User: How can a small protein grip a site where a greasy helix face lies beside strands and charged side chains? My target is signal peptidase I from Paenibacillaceae, possibly just one domain: MKQKNDAPLFIFVEQIIHKKGWIEIPAHGSSMYPLIREGNICRFHQVQHKKIRKGDVILFHSSSGELIAHRLHTFVQQQDKELYLCKGDSNLGMDEPISFKQILGVLYSIRKTRKDILMTDLRIALWSKAMVTLPFLSRGVNRYLSRKKAQATRGTAI

My starting minibinder, the first parent, is: MVDFEIELEISPNGFKLLFIIYFEDGSKEEFPFYFKFSESGKIKLTAKDLEEQIEKVVEILKKNQ

Predicted structure:
């Protein structure tokens, strides 16, 4: 058993959420662009079994020992196990399937530079549903980010 | 009863999570935890020696009755 990756970090986050009701984690990278941008502060609340819905952004502990916050797209029944398939909004492929035991929390709000965004806001809920049901949106976001990276590389060369 | 606060300090390579525990006698203890962002933007602990500090904080949180 690789105890340090599975036990200490997971238990630490789990205990914080249990005692405080939430944890705030800074976002890094672009996998949830445009909803979540680098530097945004994401607040995750305790999750209850059977209350996780498609379109939720969930915080989970990966098999490699990392914390990931990606969107739940679907549930997969494999034999007698229920698995969760998640994907970043800007990613083209799904993450490795996870079990409920890996899930630490559900995204409640995002602190932006000028305001906080609630996941219960109607426009955010519509975006969440669109990302789950319309795969071309992820392809569009992915393509846009690829163009921006190329422009930034050209700009930094000077 | 024990109470706690969490302060975040963000850097390009990761973030510091300062865990502050307030005890009933009015004293406090601070536990800094340093996290690194991975290449893919995921989060990992920076050092194995922090496991003991995490376990200590977890024990304190469990005893807050």
């Amino acid at each position: 058993m690789k105890q340090k990756n599975d036990a200490p970090l997971f238990i630490f986050v789990e205990q914080i959420i249990h005692k405080k009701g939430w944890i705030e984690i800074p976002a890094h990278g672009s996998s949830m662009y445009p909803l979540i941008r680098e530097g945004n502060i994401c607040r995750f609340h305790q999750v209850q079994h059977k209350k996780i819905r498609k379109g939720d952004v969930i915080l989970f502990h990966s098999s490699s020992g990392e914390l990931i916050a990606h969107r739940l797209h679907t549930f997969v029944q494999q034999q007698d196990k229920e698995l969760y398939l998640c994907k970043g909004d800007s990613n083209l492929g799904m993450d490795e399937p996870i079990s409920f035991k890996q899930i630490l929390g559900v995204l409640y709000s995002i602190r932006k530079t000028r305001k906080d965004i609630l996941m219960t806001d109607l426009r955010i809920a519509l975006w969440s549903k669109a990302m789950v049901t319309l795969p071309f949106l992820s392809r569009g976001v992915n393509r846009y980010l690829s163009r921006k990276k190329a422009q930034a590389t050209r700009g930094t060369a000077i | 009863m024990v109470d706690f606060e969490i302060e975040l300090e963000i850097s390009p390579n990761g973030f510091k999570l300062l865990f502050i525990i307030y005890f009933e006698d009015g004293s406090k203890e601070e536990f800094p935890f340093y996290f690194k962002f991975s290449e893919s933007g995921k989060i990992k602990l920076t050092a194995k020696d922090l496991e003991e500090q995490i376990e200590k904080v977890v024990e304190i949180l469990k005893k807050n009755q």

Advisor: It has to cover nonpolar surface while satisfying nearby polar groups. Here the binder's sheet and helix meet the target helix around F12, and a binder strand pairs with target L67. Every structure and outcome here comes from computation, not experiment.

User: Would ordering L8H, K44R and E51R together give me a better binder?

Advisor: No, a worse one is predicted. In the parent, these positions touch target E24, E66 and P8, respectively. The mutant has no reliable pose, and the blame cannot be divided.

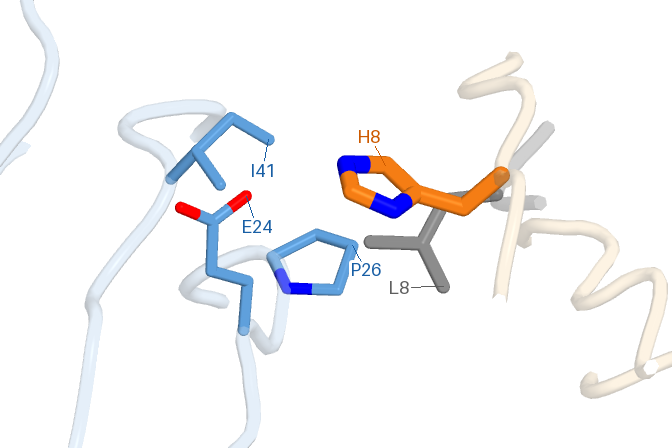
L8H near target E24, P26 and I41, with the old side chain gray, the new one orange and target residues blue. In every panel, a dashed line is a polar contact in that particular model; a bond that most other predictions lack is treated as absent in the text.

User: How do F4L, S11E and K42G change binding?

Advisor: They leave predicted binding about as is. Glycine gives up the salt bridge to target E66, while binder S40 gains a hydrogen bond there, perhaps compensating. L4 hydrogen-bonds to target K20 through the backbone, and position 11 stays uninvolved. The parent stays.

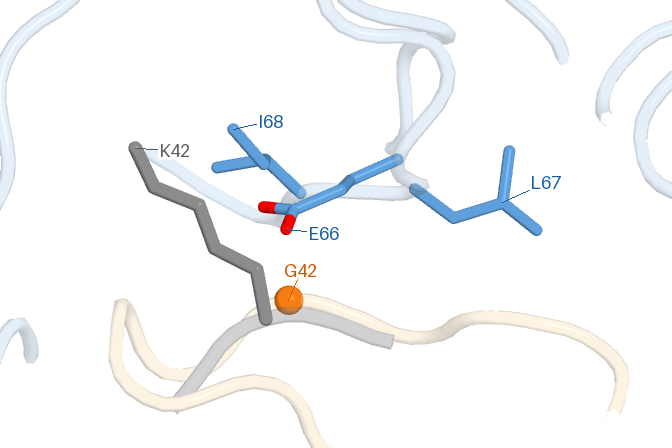
K42G near target E66, L67 and I68.

User: Is I43A stronger or weaker than the parent?

Advisor: Weaker, in the prediction, with no dependable pose. Binder I43 lies against target L67 and pairs with its backbone. Alanine keeps the backbone groups, so the branched side chain probably helps hold that pairing.

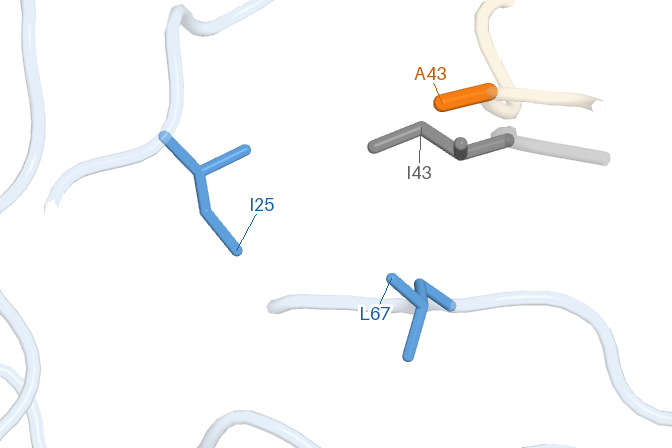
I43A near target I25 and L67.

User: Is E51I worth ordering?

Advisor: No, it is expected to bind worse. E51, on the binder helix, touches target P8. Isoleucine might seem a natural partner for proline, yet the pose becomes uncertain, which that contact doesn't explain.

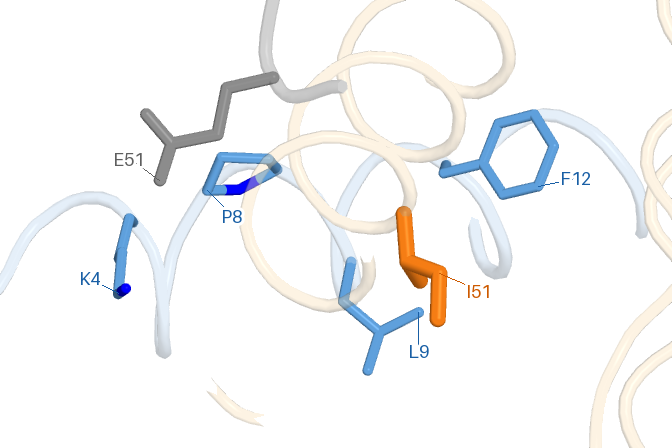
E51I laid onto the parent's pose, near target P8, L9 and F12.

User: What do F4L, K48Y and L61F do?

Advisor: They erode predicted binding and leave no clear pose. Binder F4 and L61 both meet target K19, while K48 has no steady partner. F4L appeared in a neutral mutant, so suspicion leans toward the new aromatics.

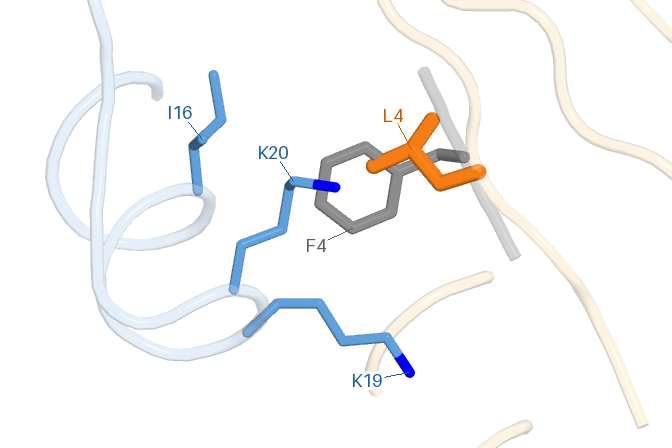
F4L near target I16, K19 and K20.

User: Stronger or weaker with K62E?

Advisor: Weaker, as modelled, and the pose is unresolved. Binder K62 rests against target Q15. Glutamate is shorter and oppositely charged, and either difference could matter.

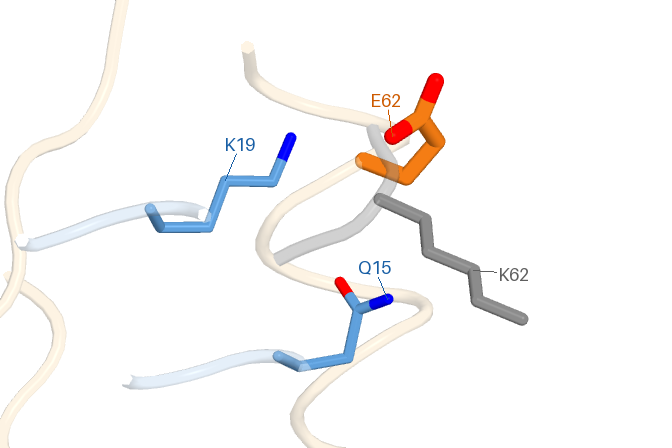
K62E laid onto the parent's pose, near target Q15 and K19.

User: Would F4Y, I43R and K62E give me a better binder?

Advisor: No, a worse one is predicted, without a settled pose. Tyrosine adds a hydroxyl by target K19 and K20, and arginine brings charge to nonpolar target L67. K62E already hurts alone, so neither can be judged.

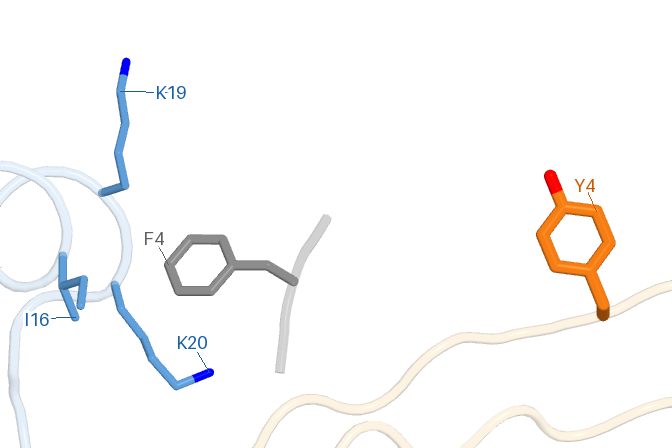
F4Y laid onto the parent's pose, near target I16, K19 and K20.

User: How does E51W affect binding?

Advisor: It erodes modelled binding, leaving no trustworthy pose. Isoleucine and tryptophan both do poorly beside target P8, suggesting that the binder benefits from glutamate's polarity here.

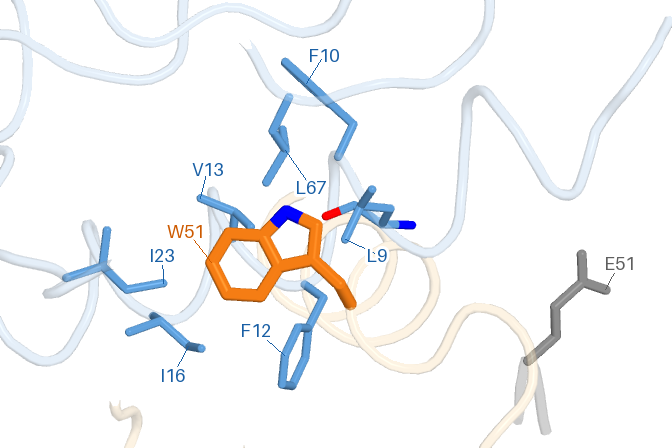
E51W laid onto the parent's pose, with target L9, F12 and I16 among the residues drawn.

User: Which describes L17M, stronger or weaker?

Advisor: Stronger, by prediction, and it becomes the parent. This binder strand position contacts target F12 before and after; flexible methionine may fit the ring better. Binder F4 also gains a backbone hydrogen bond to target K20.

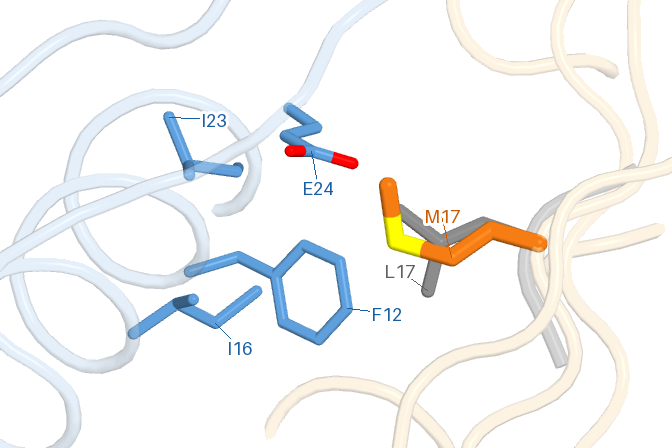
L17M near target F12, I16, I23 and E24.

User: Should I order I10V, I43V and K62Y?

Advisor: No, the computed result is a worse binder. V10 still meets target P26, and V43 both touches and pairs with target L67. Y62 only grazes target Q15, making it a plausible but unproven cause.

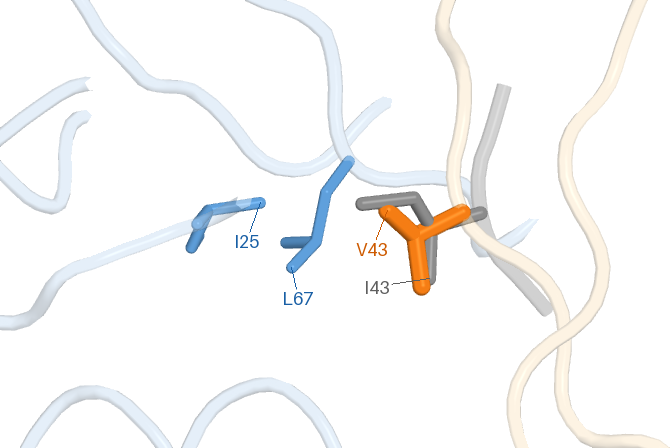
I43V near target I25 and L67.

User: What happens with F4W, F15M and F33L?

Advisor: Predicted binding falls sharply, with no credible pose. The parent's phenylalanines meet target K19 and K20, P26, and F12, respectively. Reshaping all these patches together obscures which matters.

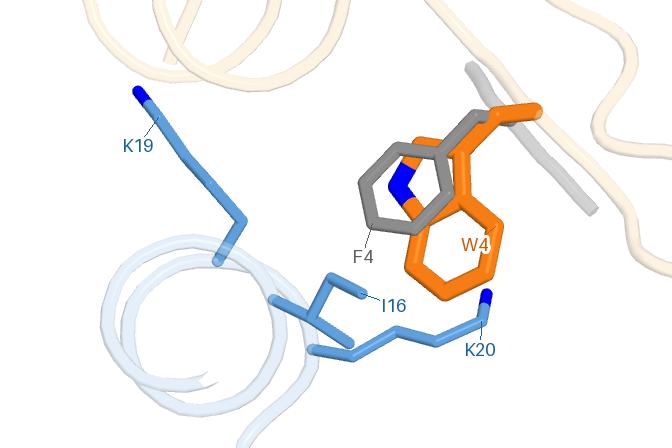
F4W laid onto the parent's pose, near target I16, K19 and K20.

User: Are F37L, K42F and K62Y stronger or weaker together?

Advisor: Much weaker, as computed, and the pose is uncertain. They remove the binder's ring beside target H28, its salt bridge to target E66 and its lysine at target Q15. Losing that bridge was tolerated earlier, so it is unlikely to be the whole explanation.

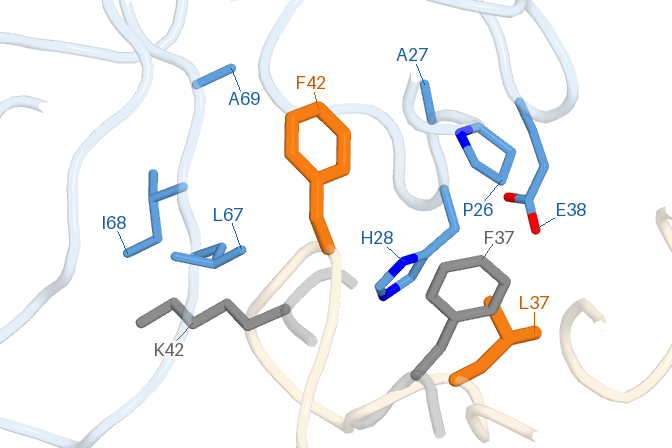
K42F and F37L near target P26, H28, L67 and I68.

User: Would M17E, G41Q and V57W be a better order?

Advisor: No, far worse is predicted, with no firm pose. Glutamate puts charge against target F12, which is probably costly. Binder G41 and V57 only brush target H28 and F12, respectively, and larger replacements may crowd them.

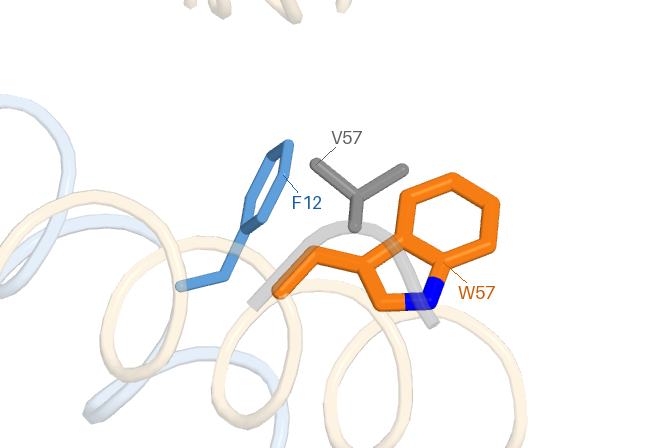
V57W laid onto the parent's pose, near target F12.

User: How do G41A, L61S and K62R change things?

Advisor: They greatly erode expected binding, and no pose is convincing. Serine removes the leucine bulk against target Q15 and K19, arginine alters the neighboring Q15 contact, and alanine restricts the backbone near target H28. Any could contribute.

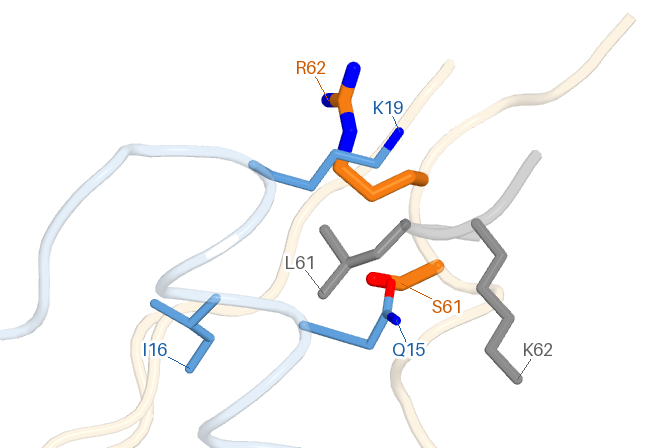
L61S and K62R laid onto the parent's pose, near target Q15, I16 and K19.

User: Stronger or weaker with S38T, K42G and I43V?

Advisor: Stronger in the model, so all are carried forward. Where serine only skimmed target E66, T38 lies against it and forms a hydrogen bond, as does binder S40, perhaps replacing the lost salt bridge. V43 pairs with target L67, and binder K44 bonds to the backbone of target S64. No single change can claim the gain.

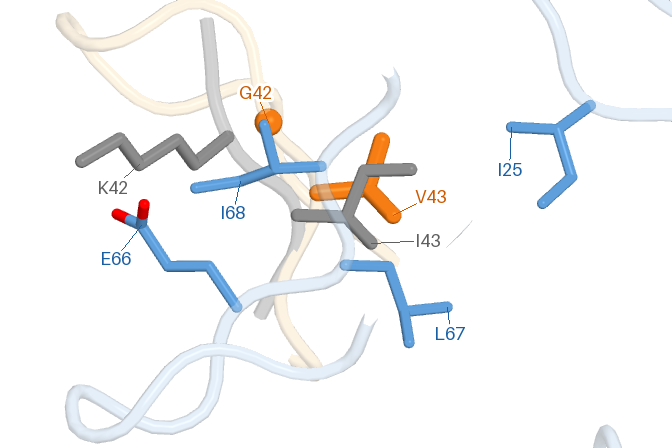
I43V and K42G near target I25, E66, L67 and I68.

User: Would I10L, F15V and F19L improve my binder?

Advisor: No, it is predicted to be far worse, lacking a reliable pose. Binder I10 and F15 cover target P26, while F19 meets target F12 and I16. The replacements stay hydrophobic, so shape and volume probably matter.

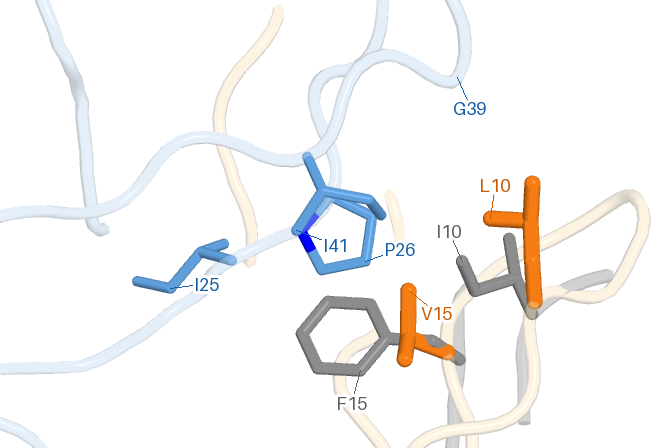
F15V and I10L near target I25, P26, G39 and I41.

User: What is the effect of I10E, F33Y and L45E?

Advisor: They erode computed binding. E10 still reaches target P26 and Y33 target F12, but E45 largely lets go of target L9. The binder helix also loses contacts with target F12 and Q15. Charge probably suits these nonpolar patches poorly.

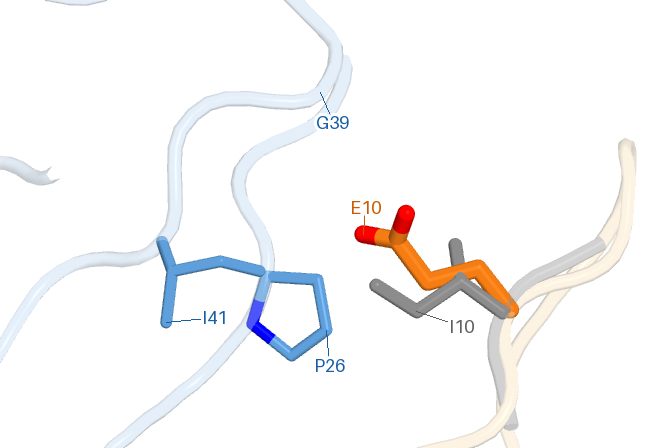
I10E near target P26, G39 and I41.

User: Stronger or weaker with F4A, P12G and F33L?

Advisor: Stronger, by prediction, making a new parent. A4 trades the ring's contacts for a backbone hydrogen bond to target K20, and G12 stays marginal at target H28. L33 still meets target F12, where binder F35 replaces F19. F33L also appeared in a much weaker mutant, so its companions seem to matter.

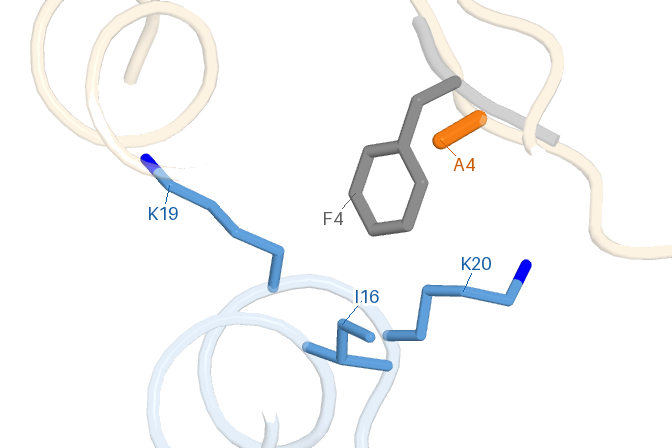
F4A near target I16, K19 and K20.

User: Would ordering E7R, F19I and L45V give me a better binder?

Advisor: Yes, a better one is predicted, and these changes stay. Position 19 shifts from target I16 to F12, which binder F35 leaves. V45 keeps target L9, position 7 has no steady partner, and binder V2 gains a backbone hydrogen bond to target K19. Both branched replacements may suit the fold, but neither is isolated.

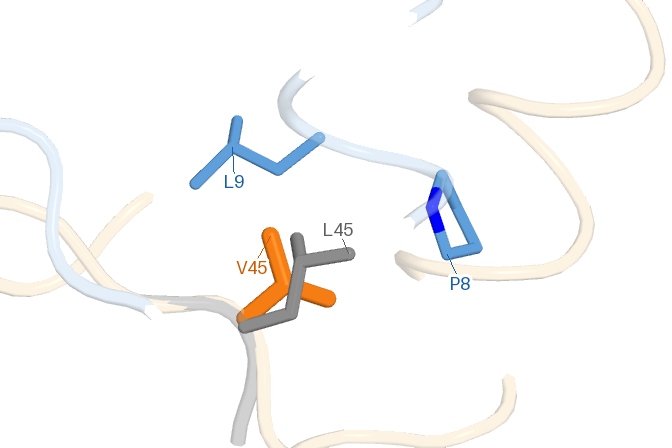
L45V near target P8 and L9.

User: Which design is best overall?

Advisor: That last mutant, with a confident modelled interface and far better predicted binding than the start: MVDAEIRLEISGNGFKMLIIIYFEDGSKEEFPLYFKFTESGGVKVTAKDLEEQIEKVVEILKKNQ

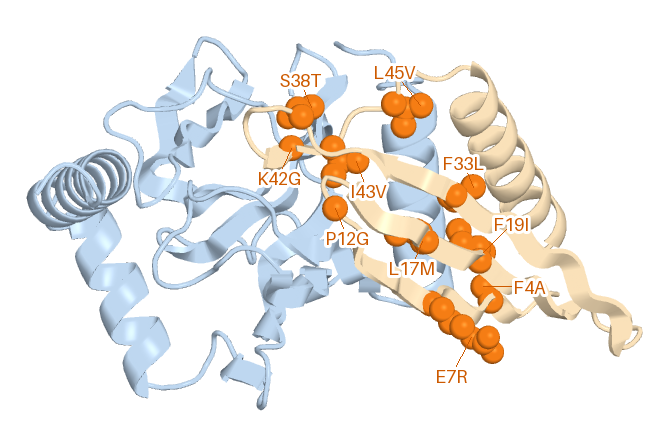
The whole final complex, target pale blue and binder pale orange, with side chains that differ from the start as orange spheres.

User: What does this target want from a binder?

Advisor: The predictions favor a nonpolar cradle for target F12, formed by binder M17, I19, L33, I54, V57 and V58, with V45 covering target L9. Binder L8, I10, F15 and F37 provide aliphatic and aromatic cover for target P26. Position 43 favors a branched hydrophobe, isoleucine or valine, paired with target L67.

At the rim, they favor small hydroxyl side chains, binder T38 and S40, for target E66. Backbone hydrogen bonds serve target K19 and K20, so binder position 4 can be small. Keep binder E51 beside target P8, and L61 and K62 against target Q15.

The clearest things to avoid, each tried alone, are I43A, E51I, E51W and K62E. Combined changes also argue, less firmly, against charge on the nonpolar patches and against replacing binder F15 or G41.